An aspartate on one of the target's helices lay amid a cluster of aromatic and basic side chains from the starting nanobody. The target was a CARD domain-containing protein from Trichoplax, possibly just one domain of it. All structures and outcomes here came from computation, and no affinity was measured.

Target sequence: MVLSKYITDIIDKEYPQILSDVPLVDIVFDLRSIGLISDDEVDKLKDGCQSNKERIFHFIKILKSRSDDNYFQFCCILKDSQVTHIQDLGRKLEIEANASRNERDNLTSRNQATSSRTKASKSNI

Starting nanobody: QVQLVESGGGLVQAEGSLRLSCLVSGDLFSSALLGWYRQAPGKQREFVARIASTGGTGYADSVRGRFTISKDNSKKTLYLQMGSLQPEDTAVYYCRLESANEYWGQGTQVTVSS

The two are predicted to dock like this:
């Protein structure tokens, strides 16, 4: 399953703040507990990187290979932090994703409403 | 639409135990990240515990070893077993379901008297 483009766009836009604020070493076991990363990926992120820049780069690659639900669960782990600016990042990432999804859904609903008025009962077999 | 209803709160003496329940309507229960949060008077809502669809759990440091989160997929019910309760655990406890959206219950009051 592949992350939706509107979310990958947010990750790319917010990359500098993710690099600065995400306490990846501190949360790898939380990420493992929710199944976002595997045991091997914990080892890589914890001990297999020589810099935080490398660690975040590898994590972003993992995150982009997961589901949209996993992205929101990652936002939740940040929001659950005791550190205020990490909580704020988690909220920001979630809010931006919800806003972008709502824009997509509104455009999709508007387009489908004009074409599905009489064809709503059409079935596929 | 997802609805969450907490129950099981009440007044309990220090060192006592209480079990909270959260009944969830809808189809997202088994696949979602579920959690318990609390808000004491004059404080911000804080994380207590979460459980993922994998069964993996996480706890706030202040409750680790005293509280146990669990769920029953067939009953669509999330639980929080609270032991060794202290007056500092006094709060309104909320359940949350997280998927692509975040859903909250109305809360249940827990009061721990000395």
């Amino acid at each position: 399953m592949v992350l939706s483009k509107y979310i990958t766009d947010i990750i790319d836009k917010e990359y500098p703040q993710i690099l600065s604020d995400v306490p990846l070493v501190d949360i790898v076991f939380d990420l493992r507990s929710i199944g976002l990363i595997s045991d091997d990926e914990v080892d890589k992120l914890k001990d297999g990187c020589q810099s935080n820049k490398e660690r975040i780069f590898h994590f972003i690659k993992i995150l982009k290979s997961r589901s949209d639900d996993n992205y929101f669960q990652f936002c939740c782990i940040l929001k659950d932090s005791q550190v205020t600016h990490i909580q704020d990042l988690g909220r920001k990432l979630e809010i931006e994703a919800n806003a972008s999804r709502n824009e997509r859904d509104n455009l999709t609903s508007r387009n489908q409403a004009t074409s599905s008025r009489t064809k709503a009962s059409k079935s596929n077999i | 639409q997802v609805q969450l209803v907490e129950s099981g709160g009440g007044l309990v003496q220090a060192e006592g135990s209480l079990r909270l329940s959260c009944l969830v309507s809808g189809d997202l229960f088994s696949s979602a990240l579920l959690g318990w949060y609390r808000q004491a008077p004059g404080k911000q809502r804080e994380f207590v515990a979460r459980i993922a669809s994998t069964g993996g759990t996480g706890y706030a440091d202040s409750v680790r070893g005293r509280f146990t989160i669990s769920k029953d997929n067939s009953k669509k019910t999330l639980y929080l077993q609270m032991g060794s309760l202290q007056p500092e655990d006094t709060a309104v406890y909320y359940c949350r379901l997280e998927s692509a959206n975040e859903y909250w219950g109305q809360g249940t009051q827990v009061t721990v008297s000395s």

Numbering runs sequentially along each chain, without an antibody scheme. That aspartate, target Asp80, met the binder's Tyr37, Phe47, Arg50 and Arg96. Each round altered the baseline, the best binder up to that point.

## Round 1: Gly56Asp

Binder Gly56, in CDR2, only grazed target Ser33. With Gly56Asp, the complex was predicted to be far less stable, and the baseline stayed.

No reliable pose emerged, so contacts could not explain the loss. The loop may have needed glycine's flexibility, or the acidic site may have repelled a carboxylate.

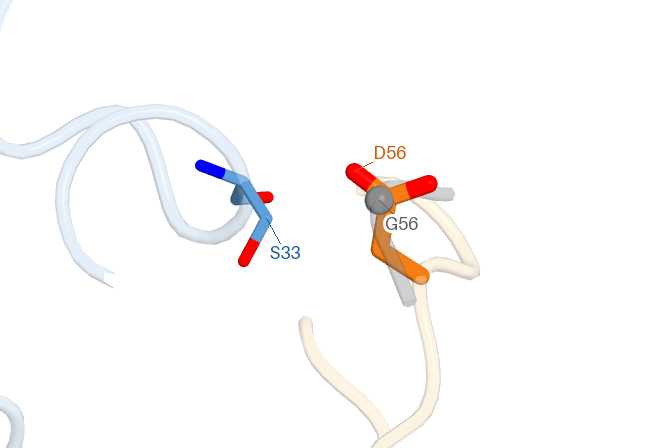
Gly56Asp beside target Ser33, with the old side chain gray, the new one orange and target residues blue. In every panel, a dashed line is a polar contact in that particular model; the text follows the consensus of the predictions, so the two can differ.

## Round 2: Glu98Thr and Asn101Tyr

In CDR3, Glu98 rested on target Cys76, near the like-charged Glu94, and Asn101 hydrogen-bonded to target Arg101. Glu98Thr with Asn101Tyr came out ahead in the prediction and became the baseline.

Thr98 kept the Cys76 contact without the repulsion, while Tyr101 both bonded to and lay against target Arg101. Either change, or both, could have helped.

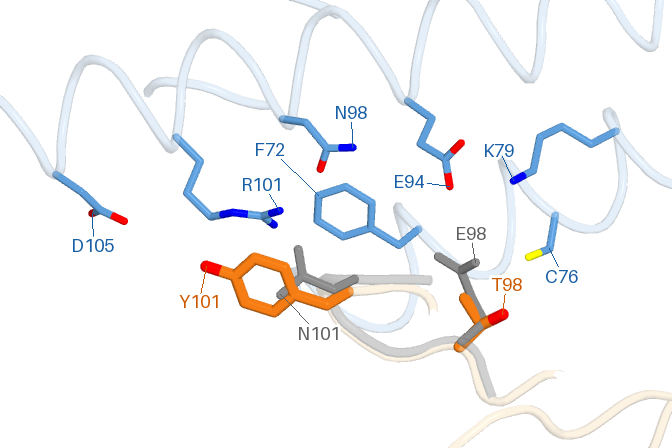
Glu98Thr and Asn101Tyr with target Cys76, Glu94 and Arg101.

## Round 3: Glu102Lys

Glu102 of CDR3 formed a salt bridge with target Lys79 but also sat near target Glu94. Glu102Lys was predicted to disfavor complex formation strongly and was dropped.

Lys102 reversed the arrangement, pairing with Glu94 and facing Lys79. Binder Arg96 was already near Lys79, so the added lysine may have crowded positive charge together.

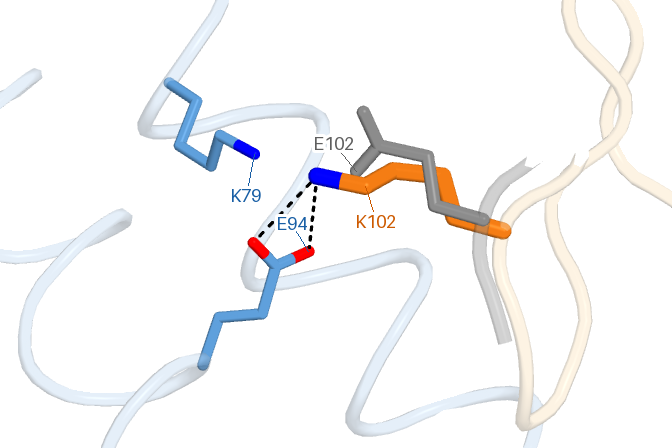
Glu102Lys with target Lys79 and Glu94.

## Round 4: Glu102Gln

The same glutamate, between target Lys79 and Glu94, next became an amide. Glu102Gln gave a more stable modelled complex and was carried forward.

Gln102 lay against target Glu94 and hydrogen-bonded to Asn98. Binder Arg96 switched its salt bridge from Asp80 to Glu94, and Thr98 shifted from Cys76 to Gln73. Between opposite charges, a neutral polar group probably worked because it repelled neither.

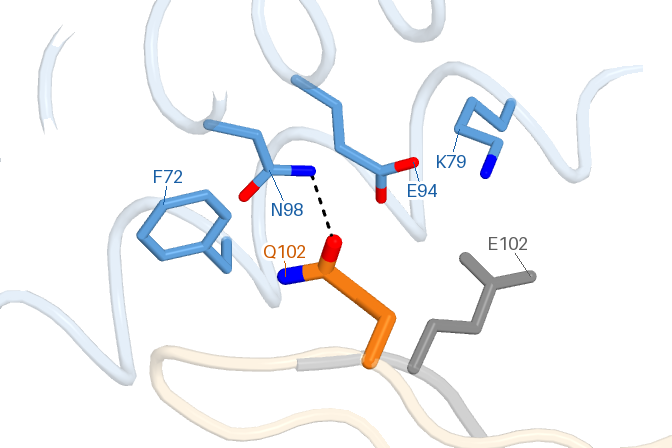
Glu102Gln with target Phe72, Lys79, Glu94 and Asn98.

## Round 5: Tyr101Val

In the updated baseline, CDR3's Tyr101 leaned on target Arg101 and hydrogen-bonded to Asp105. Tyr101Val came out level in the prediction, so tyrosine stayed.

Valine hardly reached target Arg101, while binder Gln102 picked up Phe72. Either the ring's contacts were worth little or this gain offset them.

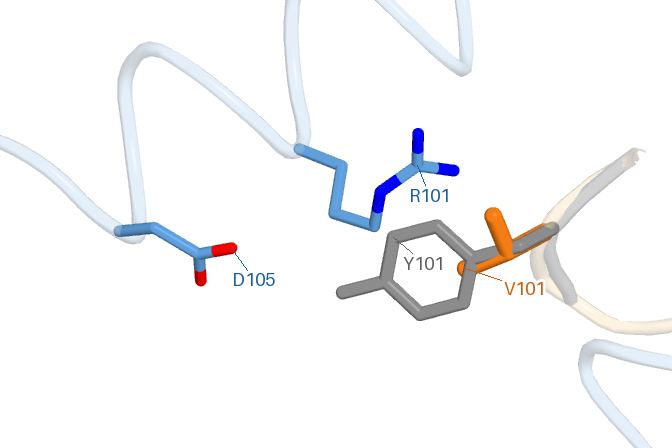
Tyr101Val with target Arg101 and Asp105.

## Round 6: Tyr101Glu

An acid next replaced the tyrosine that touched target Arg101 and Asp105. Tyr101Glu left predicted complex formation essentially unaffected and was not kept.

The glutamate merely brushed target Arg101, and binder Gln102 again met Phe72. An opposite charge nearby did not guarantee a salt bridge.

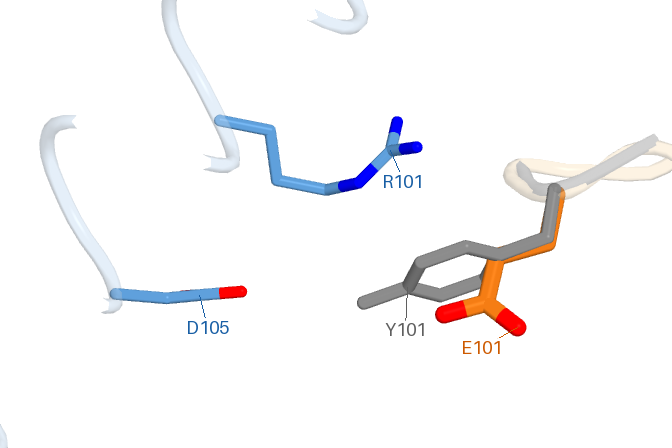
Tyr101Glu with target Arg101 and Asp105.

## Round 7: Ala32Thr and Leu33Thr

In CDR1, Ala32 skimmed target Gln73, while Leu33 packed against Gln73 and Cys76. With Ala32Thr and Leu33Thr, the computed complex was much less stable, and both were discarded.

Thr32 made no lasting contact, and Thr33 scarcely reached target Ile34 and Gln73. Binder Arg50 lost Ile77, although Thr98 regained Cys76. Losing leucine's nonpolar reach was a plausible cause, but neither change was tested alone.

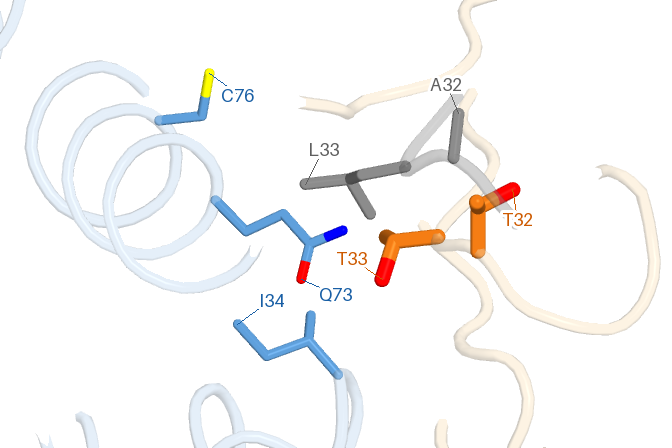
Ala32Thr and Leu33Thr with target Ile34, Gln73 and Cys76.

## Round 8: Tyr101Ile

Binder Tyr101, still against target Arg101 and bonded to Asp105, gave way to a branched hydrocarbon. Tyr101Ile was predicted to tie with the baseline, which stood.

Like valine, isoleucine made only a glancing contact with target Arg101, and binder Gln102 gained Phe72. The extra carbon apparently added nothing.

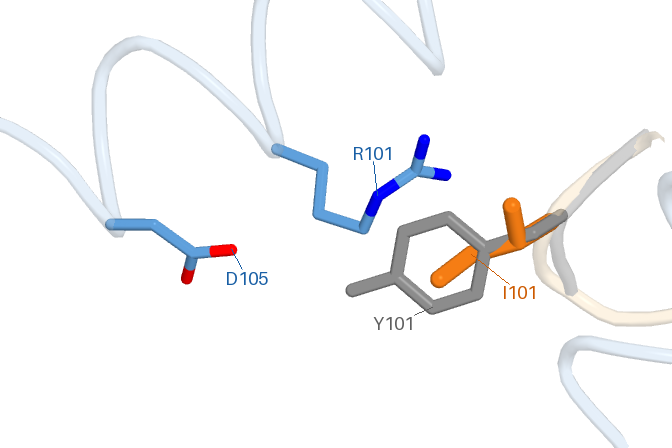
Tyr101Ile with target Arg101 and Asp105.

## Round 9: Gly58Arg

Gly58 of CDR2 had no persistent contact with the target. Gly58Arg was predicted to favor complex formation and joined the baseline.

Arg58 formed a salt bridge with target Asp30, already a partner of binder Arg50. Binder Leu33 gained packing against Ile34, and Ala52 and Thr54 against Ser33, while Ala100 lost Phe72 and Tyr101 lost Asp105. The long, positive side chain probably drew this side of the nanobody toward the acidic helix.

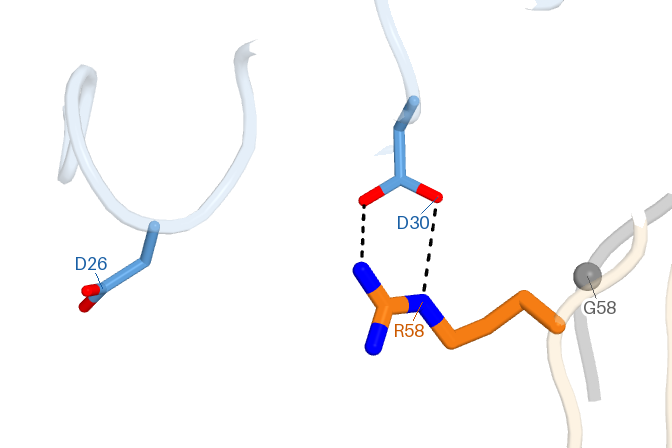
Gly58Arg with target Asp26 and Asp30.

## Round 10: Tyr103Thr

Tyr103, at the end of CDR3, did not consistently touch the target. With Tyr103Thr, the modelled complex was about as stable as before, and the baseline held.

Threonine found no partner either, suggesting that the position lay outside the working interface.

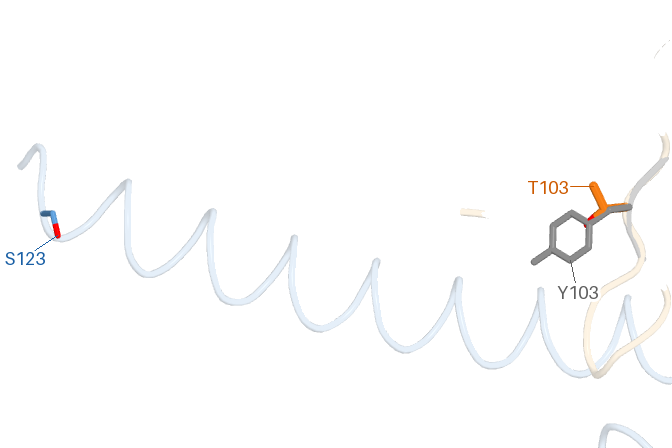
Tyr103Thr with target Ser123.

## Round 11: Ala52Phe

Ala52 of CDR2 sat against target Ser33 and Ile34. Ala52Phe fell far behind the baseline in the prediction and was set aside.

The ring touched both residues and Asp30, and binder Arg50 and Arg58 gained some packing. However, Thr54 lost its packing and a hydrogen bond with target Ser33, and Leu33 lost Ile34. The bulky ring seemed to wedge its neighbors away.

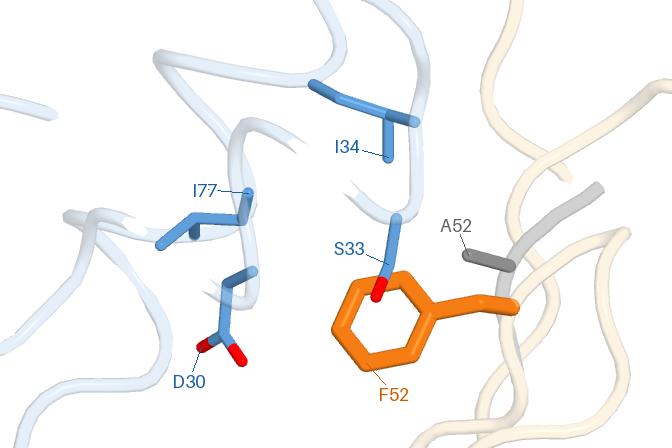
Ala52Phe with target Asp30, Ser33, Ile34 and Ile77.

## Round 12: Arg96Leu

Arg96 of CDR3 paired with target Glu94 but lay close to the positive Lys79. Arg96Leu had little predicted effect on complex formation, so arginine remained.

Leucine only grazed target Cys76. An attraction and a repulsion had vanished together and may have roughly cancelled.

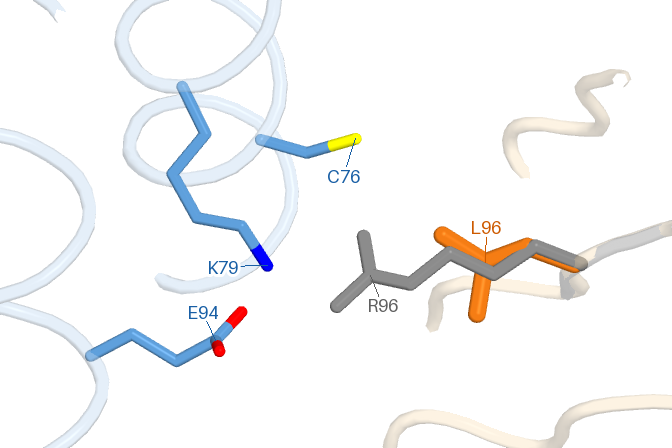
Arg96Leu with target Cys76, Lys79 and Glu94.

## Round 13: Thr98Leu

Thr98 of CDR3 rested against target Phe72 and Gln73, with a backbone hydrogen bond to the latter. Thr98Leu made the computed complex far less stable and was not adopted.

Leucine kept those contacts and added Cys76, but binder Gln102 lost both Glu94 and Asn98. The larger side chain probably displaced the loop, costing more than it gained.

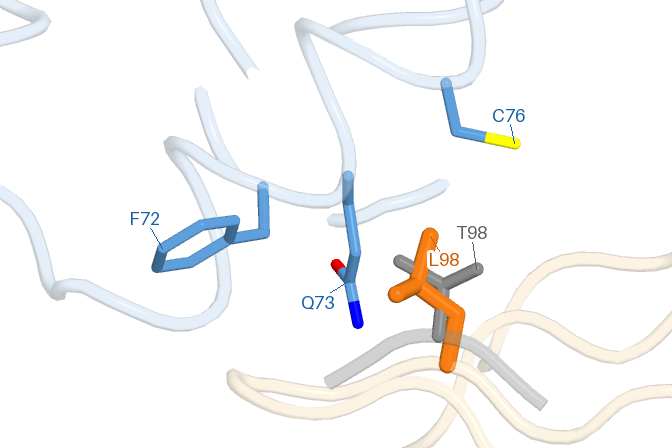
Thr98Leu with target Phe72, Gln73 and Cys76.

## Round 14: Ala100Thr

Ala100 of CDR3 hydrogen-bonded through its backbone to target Asp69 and Arg101. Ala100Thr came out even with the baseline in the prediction and was not retained.

Threonine preserved those bonds, added another to Asp69 and touched Phe72. The contacts did not explain why this brought no gain.

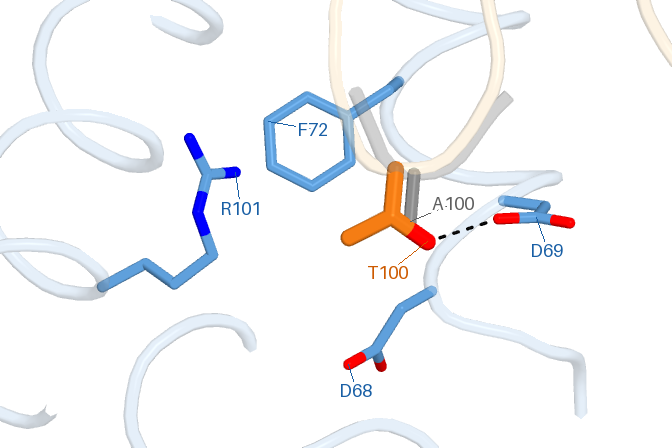
Ala100Thr with target Asp69, Phe72 and Arg101.

## Round 15: Tyr101Lys

By now, binder Tyr101 simply lay against target Arg101. Tyr101Lys was predicted neither to help nor to hinder complex formation, and the baseline stayed.

Lysine packed against the same arginine. Its flexibility may have kept the charges apart.

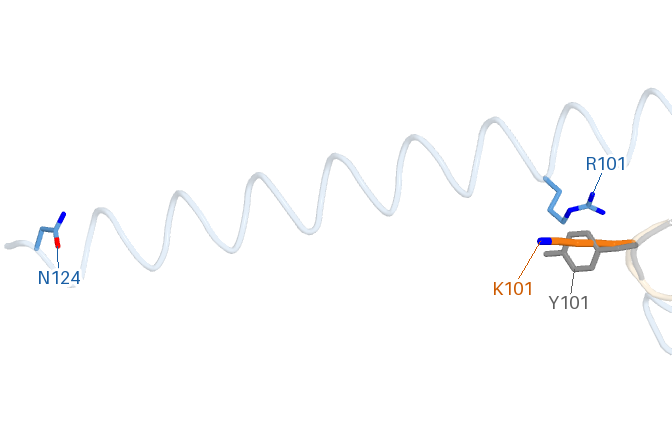
Tyr101Lys with target Arg101 and Asn124.

## Round 16: Leu33Ser and Arg50Tyr

Leu33 of CDR1 covered target Ile34, Gln73 and Cys76, while Arg50 of CDR2 formed salt bridges with Asp30 and Asp80 and lay against Ile77. With Leu33Ser and Arg50Tyr, predicted stability dropped sharply, and the pair was abandoned.

The variant had no dependable pose. Removing nonpolar bulk and a central charge together may have undermined the interface, but their shares could not be separated.

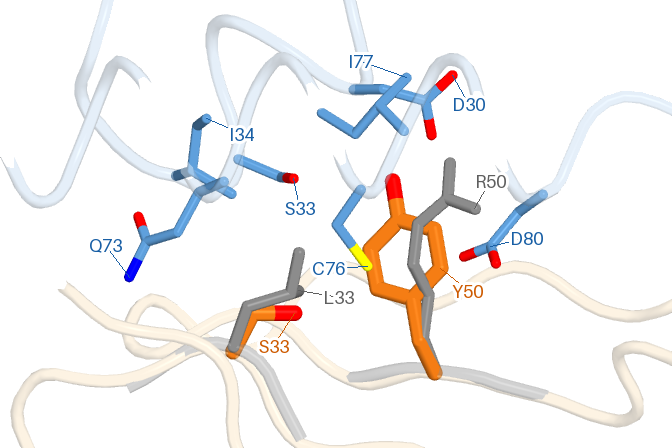
Leu33Ser and Arg50Tyr, laid onto the earlier design's pose, with target Asp30, Ile34, Gln73, Cys76, Ile77 and Asp80.

## Round 17: Tyr101Arg and Tyr103Arg

In CDR3, Tyr101 leaned on target Arg101, and Tyr103 had no regular partner. Tyr101Arg with Tyr103Arg matched the baseline in the prediction without replacing it.

The binder's new Arg101 lay against the target's Arg101 and paired with Asp105, so repulsion and attraction may have balanced. Binder Arg103 remained unengaged.

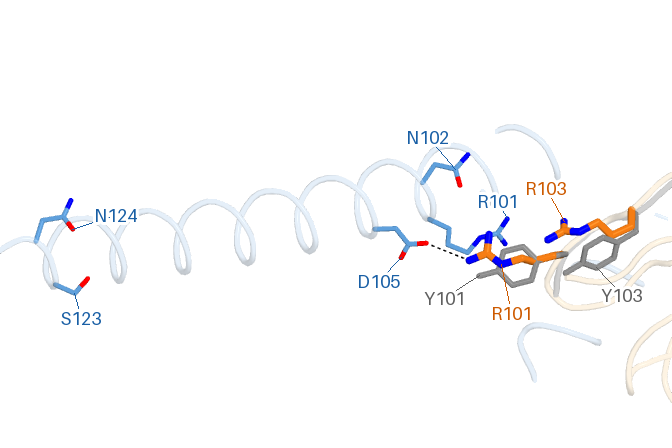
Tyr101Arg and Tyr103Arg with target Arg101, Asp105 and Ser123.

## Round 18: Arg50Asn

Binder Arg50 spanned target Asp30 and Asp80 while touching Ile77. Arg50Asn was predicted to weigh heavily against complex formation, so arginine stayed.

The short, neutral asparagine barely reached Asp80, and a regained hydrogen bond from binder Tyr101 to target Arg101 did not compensate. This single change suggested that the position needed arginine's length, its charge or both.

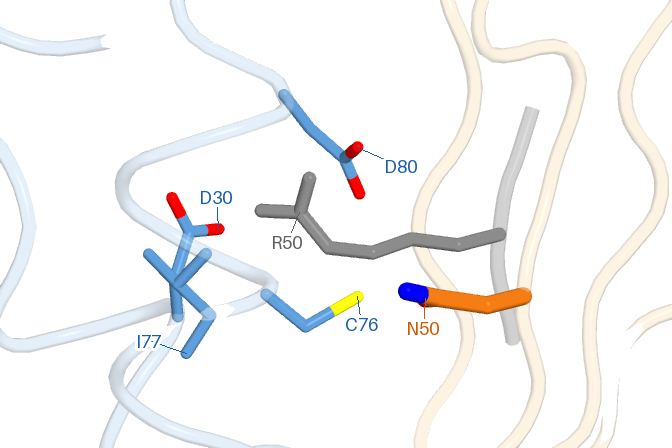
Arg50Asn with target Asp30, Cys76, Ile77 and Asp80.

## Round 19: Arg50Tyr and Tyr101His

Binder Arg50 linked target Asp30 and Asp80 across Ile77, and Tyr101 rested on target Arg101. With Arg50Tyr and Tyr101His, the modelled complex was much less stable, and neither was kept.

Tyr50 hydrogen-bonded to Asp30 and touched Ile77 and Asp80, but could form no salt bridges. His101 bonded to and packed against target Arg101. Binder Leu33 lost Ile34 and Cys76, while Thr98 gained Cys76. Given the tolerance at position 101, the missing charge at 50 was the likelier cause, though it was not isolated.

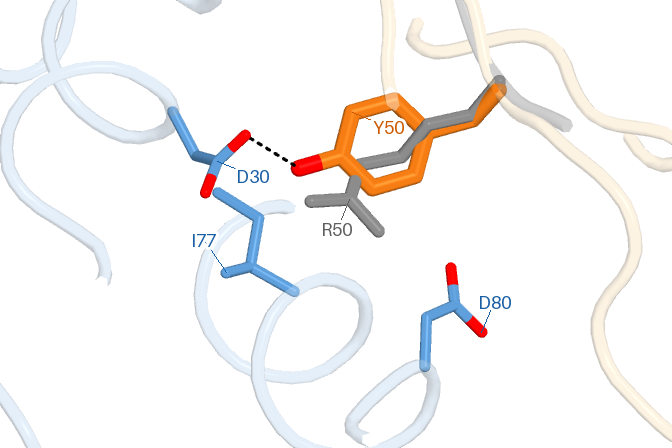
Arg50Tyr with target Asp30, Ile77 and Asp80.

## What the predictions favored

The best design came from round 9 and carried Gly58Arg, Glu98Thr, Asn101Tyr and Glu102Gln. It was predicted to bind far better than the start, with a confidently modelled interface.

Final nanobody: QVQLVESGGGLVQAEGSLRLSCLVSGDLFSSALLGWYRQAPGKQREFVARIASTGGTRYADSVRGRFTISKDNSKKTLYLQMGSLQPEDTAVYYCRLTSAYQYWGQGTQVTVSS

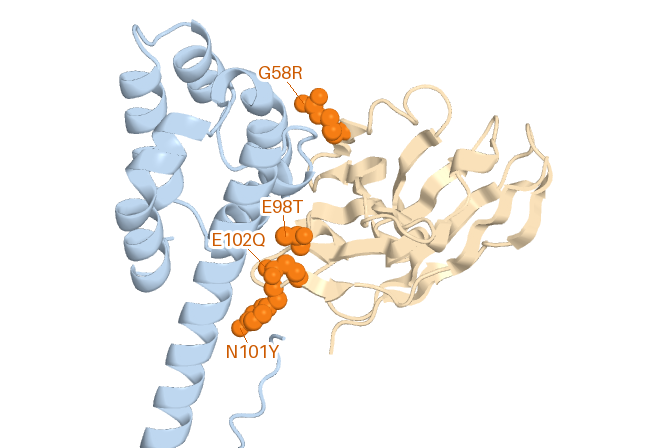
The whole final complex, with the target pale blue, the binder pale orange and side chains that differ from the start as orange spheres.

The predictions favored long, positive side chains facing the target's acids: binder Arg50 between Asp30 and Asp80, and Arg58 at Asp30. Binder Tyr37 and Phe47 also flanked Asp80 but were never varied. Leucine at binder position 33 appeared to suit target Ile34, Gln73 and Cys76, although it was only replaced alongside other changes.

Compact residues fared best at binder positions 52 and 98, with alanine against target Ser33 and Ile34 and threonine against Phe72 and Gln73. Near target Lys79 and Glu94, neutral glutamine at binder position 102 beat either charge. Binder positions 96, 100, 101 and 103 tolerated the replacements tried on the improved designs.

The changes to avoid, by these predictions, were removing the arginine at 50, adding bulk at 52 or 98, and placing aspartate at 56 or lysine at 102, and probably also shrinking Leu33 to a small polar residue.